Mutating a minibinder against a Burkholderiales histidine kinase

The binder covered a surface of this Burkholderiales histidine kinase where aromatic and leucine side chains lie among loops carrying lysine, arginine and aspartate. All structures and binding effects below are model predictions, so experiments could tell a different story.

Target sequence: MPILSRRLFVATLSLAALAAAPAAQANSVATKDEAVAMVKKAIAYAKANGKDKLFDEVNNKAAQFIDRDLYIYVADPAGKVLAHGANAKLVGRDLQTLKDADGKPFVLDIIKIGESNKPGWVEYRWPNPVTKQIDDKVTYVEKHDGVIYCAGVYK

Starting binder: DDFFDALIDVIIENMFDLMKIYQALQNMKDRVKEASSEDSSSSEDSEILRFLESILEIFREIFGDFQI

This is the structural model for those sequences.
């Protein structure tokens, strides 16, 4: 009689159930309203729990801060990455020199909105993982408590 | 660790050029598809398209790690 056969059977059923679910996600992309809502949710979380805990949640890809192709990116006023929902290995990098597909230094525009103390949008051209093309991306930008919160969607 | 940090910096510094190469490769793939007619069975054309797609997938993995 195989050892742990009951535990292996339960684990196998759980994997099969997960494999049956992926078709539901294929045709959905995040909207501008959802990007604003995600940023405001992240700011509310930071108010309640502190910025360091928010950064940990974002960097660890917590489900509450990821929705389909939508994620949170957080930077300081100099453009240094503090948290990144798609790739935490970017934390500590200065992105000021990053250019979009048309050569636009769009991170400088993100920083400029942070300096204005008004929320705004930055448009740039970026690889879209759904279409596999370089598409128009618009990113909502809001500064709170000395850090800049971003979430982007494709037009 | 120092190697991966340097690689990340090189990719960030050259992201614009990487995206331009990616678009050029996509355009090349489209031209090969058009030149071989829509359902072409040429084995040389099929090998070229498979090679181009494999390179495009490498770029997509890089871009997936550098979403902004």
């Amino acid at each position: 009689m195989p050892i742990l056969s009951r535990r292996l059977f339960v684990a196998t059923l759980s994997l099969a159930a997960l494999a049956a679910a992926p078709a539901a996600q294929a045709n959905s992309v995040a909207t501008k309203d959802e990007a604003v809502a995600m940023v405001k949710k992240a700011i509310a979380y930071a108010k309640a729990n502190g910025k360091d805990k928010l950064f940990d949640e974002v960097n660890n890809k917590a489900a509450q801060f990821i929705d389909r192709d939508l994620y949170i990116y957080v930077a300081d006023p100099a453009g240094k990455v503090l948290a990144h929902g798609a790739n935490a290995k970017l934390v500590g990098r200065d992105l000021q020199t990053l250019k979009d597909a048309d050569g636009k230094p769009f991170v400088l525009d993100i920083i400029k909105i942070g300096e204005s103390n008004k929320p705004g949008w930055v448009e740039y051209r970026w690889p879209n993982p759904v279409t596999k093309q370089i598409d128009d991306k618009v990113t909502y930008v809001e500064k709170h408590d000395g850090v800049i919160y971003c979430a982007g969607v494709y037009k | 660790d120092d190697f991966f940090d340097a690689l990340i910096d090189v990719i960030i510094e050259n992201m614009f050029d990487l995206m331009k190469i990616y678009q050029a490769l996509q355009n090349m793939k489209d031209r090969v598809k058009e030149a071989s007619s829509e359902d072409s069975s040429s084995s040389e054309d099929s090998e070229i398209l498979r090679f181009l797609e494999s390179i495009l997938e490498i770029f997509r993995e890089i871009f997936g790690d550098f979403q902004i």

The 68-residue binder laid its first helix across target R93, L98, W126 and I134, while the tail after its second helix reached target Y71, Y73 and F106. Positions up to 68 below belong to the binder, and higher ones to the target. Each mutant was made from the current lead, the best design so far, and compared with it.

1. D5S left predicted affinity about the same. In the first helix, D5 had formed a salt bridge and a backbone hydrogen bond with target R93. Serine gave up the charge but still hydrogen-bonded to that arginine. Binder D9 also paired with R93, which may have made the charge at position 5 dispensable. The starting design remained the lead.

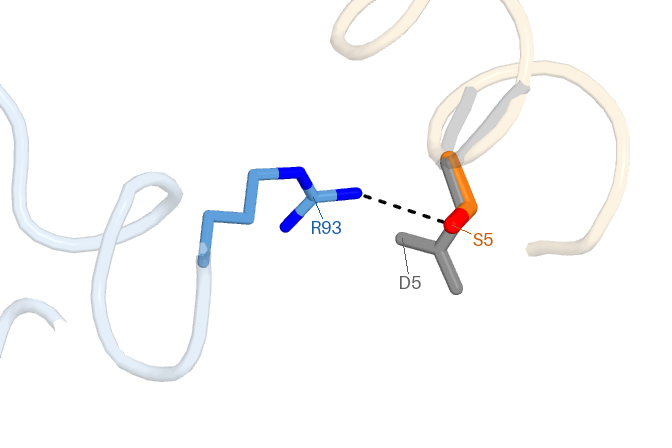
D5S beside target R93, with the old side chain in gray, the new one in orange and target residues in blue. The close-ups each come from a single predicted structure, whose polar contacts are dashed; only those that persist from model to model count as bonds in the text.

2. With F66L, predicted affinity increased. Leucine kept the tail's packing against target L90 and added a backbone hydrogen bond to target W126. Elsewhere, binder F4, M15 and Q67 gained contact with target K89, P127 and A86, respectively. Replacing the rigid ring with a smaller hydrophobic group may have let the tail settle more closely. This mutant became the current lead.

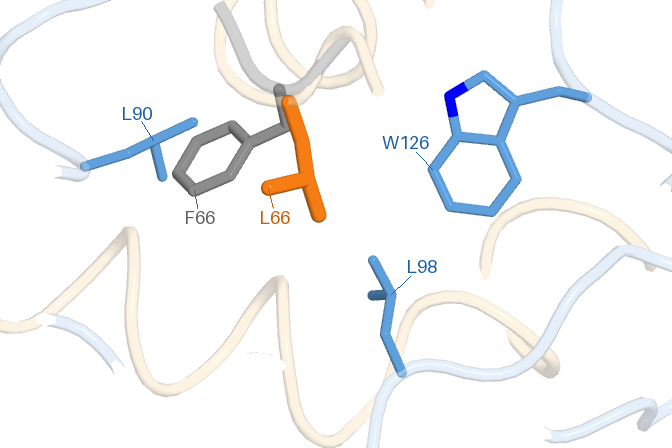
F66L with target L90, L98 and W126.

3. M19V+L66V decreased predicted affinity. The long M19 side chain had reached from the first helix to target D100, A101, W126, P127 and I134, whereas valine held only A101 and I134. In the tail, V66 merely grazed L90 and W126. Both shorter side chains probably left hydrophobic surface poorly covered, though their effects could not be separated. Neither was kept.

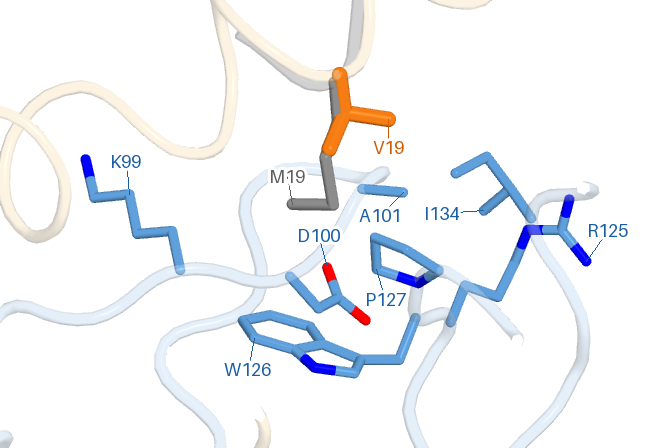
M19V among target K99, D100, A101, R125, W126, P127 and I134.

4. For I12H+E13Q+Y22D+I68Y, predicted affinity fell sharply. The complex could not be modelled with confidence, so only the old contacts offered clues. I12 had rested on target R93 and L95, Y22 had touched I134 and hydrogen-bonded to the K132 backbone, and E13 had only brushed T97. The terminal I68 had nestled among Y73, L95, L98, F106 and W126. Tyrosine may have been too large for that pocket, but the polar replacements at 12 and 22 could also have been responsible. The set was discarded.

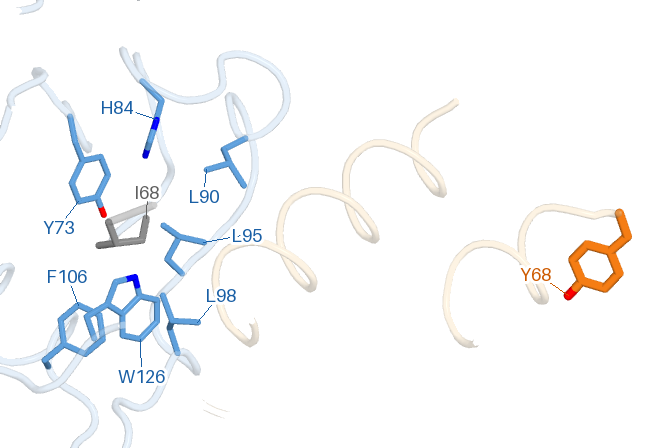
I68Y laid onto the earlier design's pose, with target Y73, H84, L90, L95, L98, F106 and W126.

5. D5N+Q26E+R60K+D65E produced a large decrease in predicted affinity. Q26, in the first helix, had hydrogen-bonded to target Q133 and the K132 backbone, and glutamate held neither. N5 lost the salt bridge to R93, K60 still lay against K132, and E65 added a hydrogen bond to N87. Q26E was a plausible culprit, since glutamate lacks the amide that lets glutamine donate hydrogen bonds, but it was not tested alone. The current lead stood.

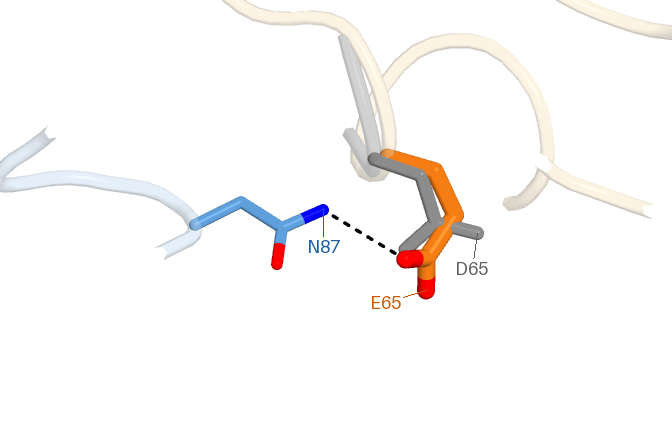
D65E next to target N87.

6. Predicted affinity was roughly unchanged by D65R+I68P. At the end of the second helix, R65 kept the backbone hydrogen bond to target N87 despite the reversed charge. P68 preserved the terminal backbone bonds to Y71, Y124 and K137, and packed against F106, Y124 and W126 while leaving Y73, L95 and L98. Binder D5 switched its salt bridge from R93 to K89. The retained backbone bonds may have helped the tail tolerate a compact ring. Neither mutation was carried forward.

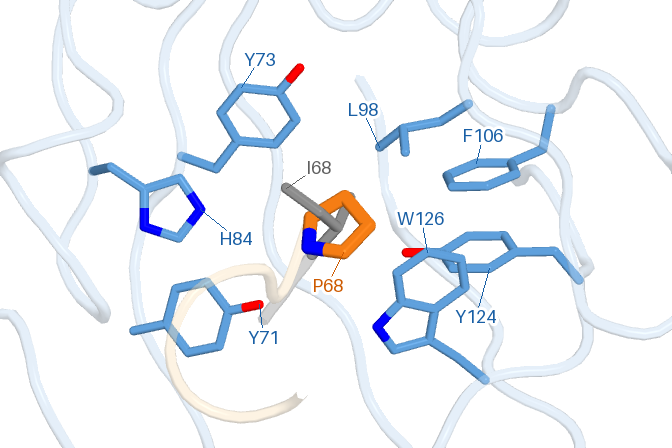
I68P with target Y71, Y73, H84, L98, F106, Y124 and W126.

7. Q23E+D65L increased predicted affinity. Glutamate at 23, in the first helix, still touched target I134 and now formed a salt bridge with R125. L65 retained the backbone bond to N87, and neighboring L66 gained packing against W126. The new charge pair may have helped, as may leucine's stronger preference for helices, but the gain could not be assigned to either. Both entered the current lead.

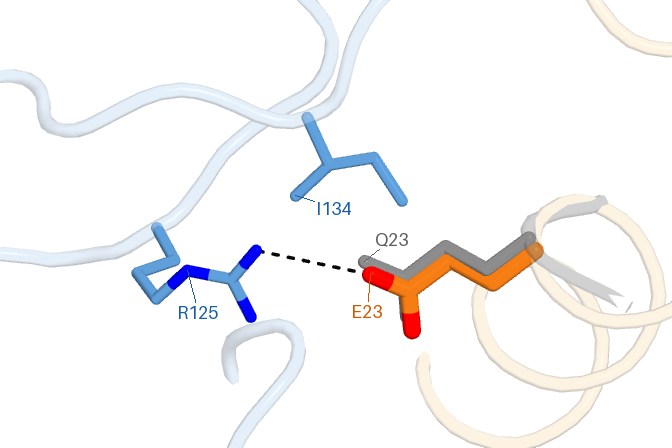
Q23E with target R125 and I134.

8. L66I made little difference to predicted affinity. Leucine had lain against target L90, L98 and W126. Isoleucine, the same size but branched nearer the backbone, kept the L98 contact and the backbone bond to W126. Binder I68 regained a contact with L98, perhaps offsetting the lost packing. Leucine stayed.

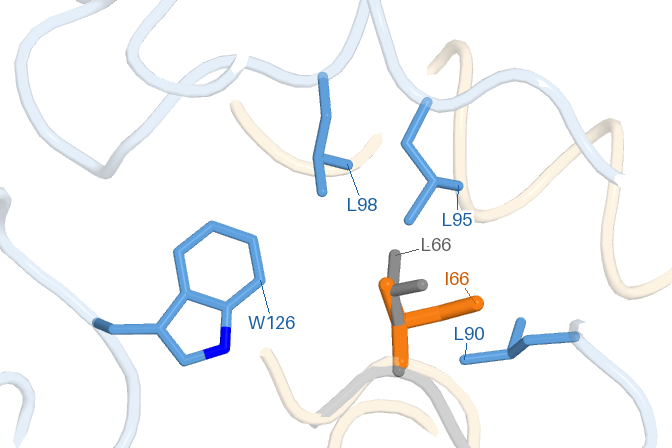
L66I among target L90, L95, L98 and W126.

9. Predicted affinity rose with F4E+S40V+Q67P+I68L. F4 had made no lasting contact, while E4 lay against target K89 and formed a salt bridge with it. P67 kept the contacts with Y71 and A86 and the backbone bond to H84, and added packing against H84 and N87. Its ring may also have stiffened the tail in a useful shape. L68 reproduced the contacts of isoleucine, and loop position 40 stayed off the interface. The mutations were adopted together, their separate contributions unknown.

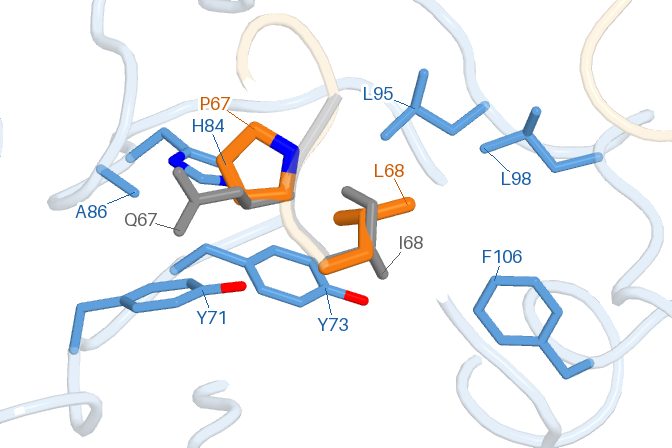
I68L and Q67P with target Y71, Y73, H84, A86, L95, L98 and F106.

10. K29Y+R50D had no clear effect on predicted affinity. Position 29 in the first helix and position 50 in the second made no persistent contact with the target before or after. That probably explained why even a charge reversal was tolerated. The pair was not kept.

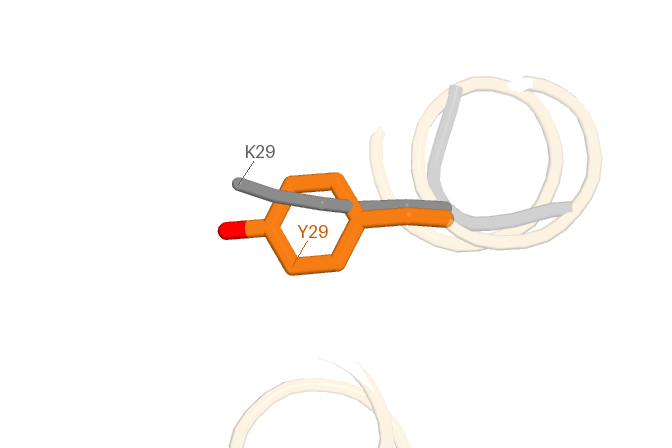
K29Y, with no target residue close enough to be drawn.

11. K29Y alone also left predicted affinity level. The tyrosine found no stable partner on the target, just as the lysine had found none. This argued against two opposing effects having cancelled in the previous mutant. K29 remained.

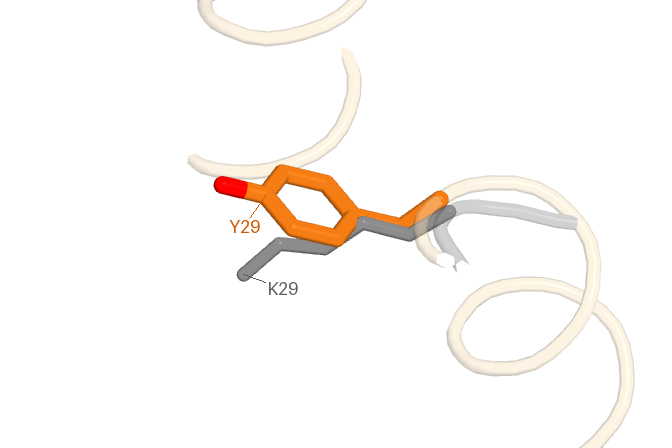
The single mutation K29Y, with no target residue near enough to show.

12. With E4R+F16Y+K20Q+E23D, predicted affinity held about steady. R4 lost the salt bridge to target K89, and the shorter D23 lost the one to R125 and scarcely reached I134. Y16 stayed against A101 and G103 but left D102, while Q20 gained a hydrogen bond to the A101 backbone, which lysine had only grazed. Either the new bond compensated, or those salt bridges contributed less than their appearance in improved mutants suggested. The current lead was retained.

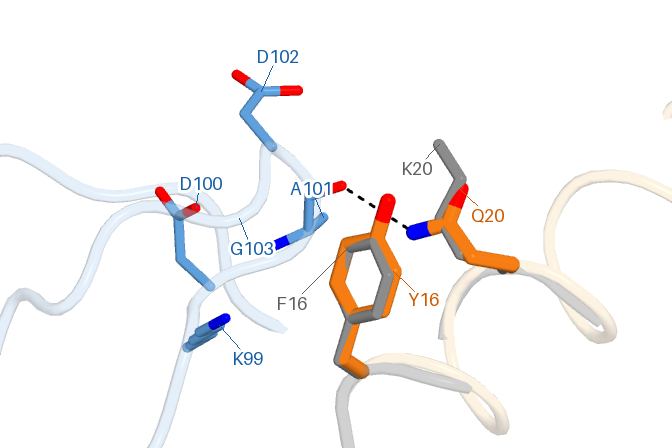
F16Y and K20Q beside target K99, D100, A101, D102 and G103.

13. F16Q+K33V barely moved predicted affinity. F16 had rested on the target loop at A101, D102 and G103, and glutamine lay against K99, A101 and G103 instead. Position 33, farther along the first helix, had no lasting contact either way, and binder D1 lost a salt bridge to K89. This largely polar loop apparently did not need an aromatic partner. Neither mutation was adopted.

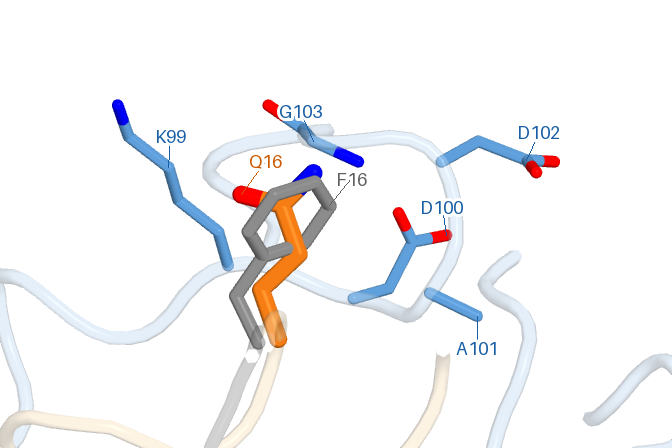
F16Q against target K99, D100, A101, D102 and G103.

14. D5W gave about the same predicted affinity. Tryptophan kept the backbone bond to target R93 and traded the salt bridge for packing against K89 and R93, whose long side chains can support an aromatic ring. The bridge between binder D1 and K89 was again lost. Together with D5S, this suggested that position 5 accepted very different sizes. Aspartate stayed.

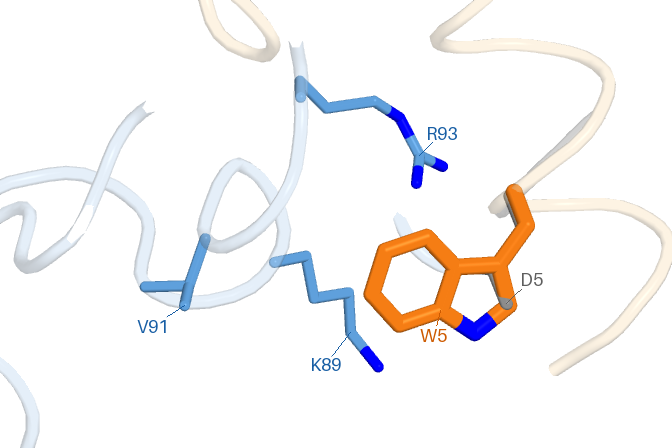
D5W with target K89, V91 and R93.

15. On its own, F16Q left predicted affinity essentially unchanged. Glutamine touched target A101 and G103 but not D102. With no accompanying mutation to mask a loss, this was firmer evidence that the phenylalanine ring was replaceable. There was no gain to carry forward.

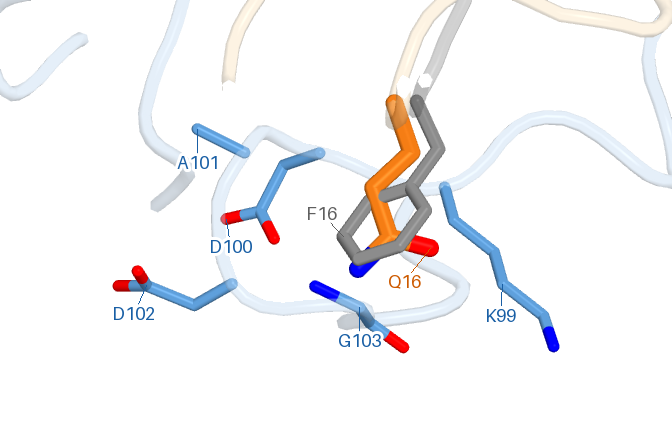
The single mutation F16Q with target K99, D100, A101, D102 and G103.

16. Predicted affinity neither rose nor fell clearly with R60Q. In the second helix, R60 had lain against target K132, placing like charges close together. Glutamine kept the contact without the charge. Any repulsion was presumably weak, perhaps because flexible side chains can point their charges into water. R60 was retained.

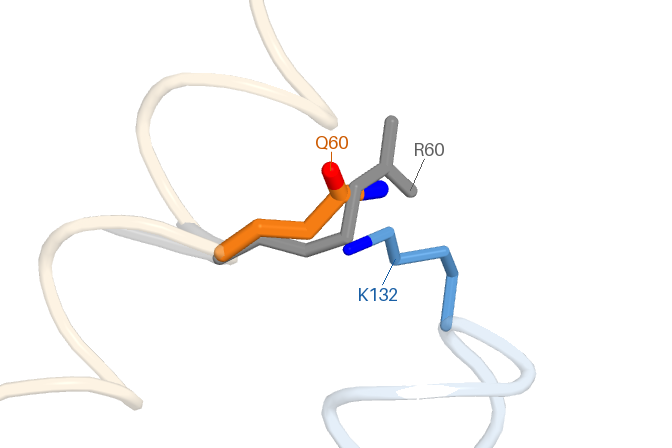
R60Q beside target K132.

17. D2S kept predicted affinity about where it was. Neither side chain at this N-terminal position held on to the target. Neighboring D1 lost its salt bridge to target K89, again without apparent cost, suggesting that this pairing mattered little. The current lead did not change.

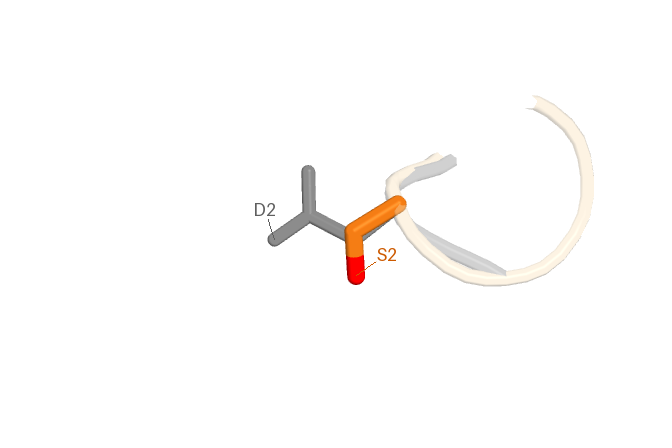
D2S, with no target residue close enough to be drawn.

The best design overall was mutant 9, which carried F4E+Q23E+S40V+D65L+F66L+Q67P+I68L. Its predicted affinity was far higher than that of the starting binder, and its interface was modelled with confidence.

Final binder: DDFEDALIDVIIENMFDLMKIYEALQNMKDRVKEASSEDVSSSEDSEILRFLESILEIFREIFGLLPL

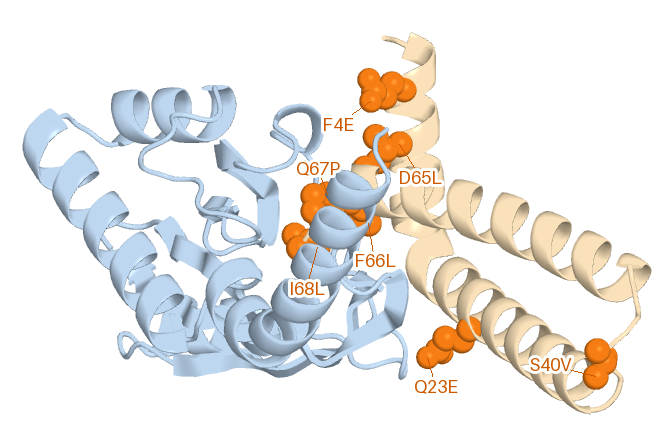
The whole final complex, with the target in pale blue, the binder in pale orange and side chains that differ from the start as orange spheres.

For this target, the predictions favored a compact, hydrophobic tail with its backbone available for hydrogen bonding. The clearest evidence was at binder position 66, where leucine beat phenylalanine and isoleucine did about as well as leucine. P67 fitted against target Y71 and H84, and leucine or isoleucine at 68 occupied the pocket of Y73, L95, F106 and W126, with backbone bonds to Y71, Y124 and K137.

Along the first helix, the favored design kept hydrophobic I12, M15 and long M19 over target L95, L98, W126 and P127, with Y22 and Q26 donating hydrogen bonds to the K132 backbone. Acidic residues at 4, 9 and 23 complemented target K89, R93 and R125, although the bridges at 4 and 23 did not appear essential. Positions 2, 5, 16, 29 and 60 tolerated the single mutations tried.

The predictions argued against shortening 19 and 66 together to valine. They also suggested caution with polar residues at 12, acids at 22 or 26, and a bulky ring at 68, though each of these was seen only alongside other mutations.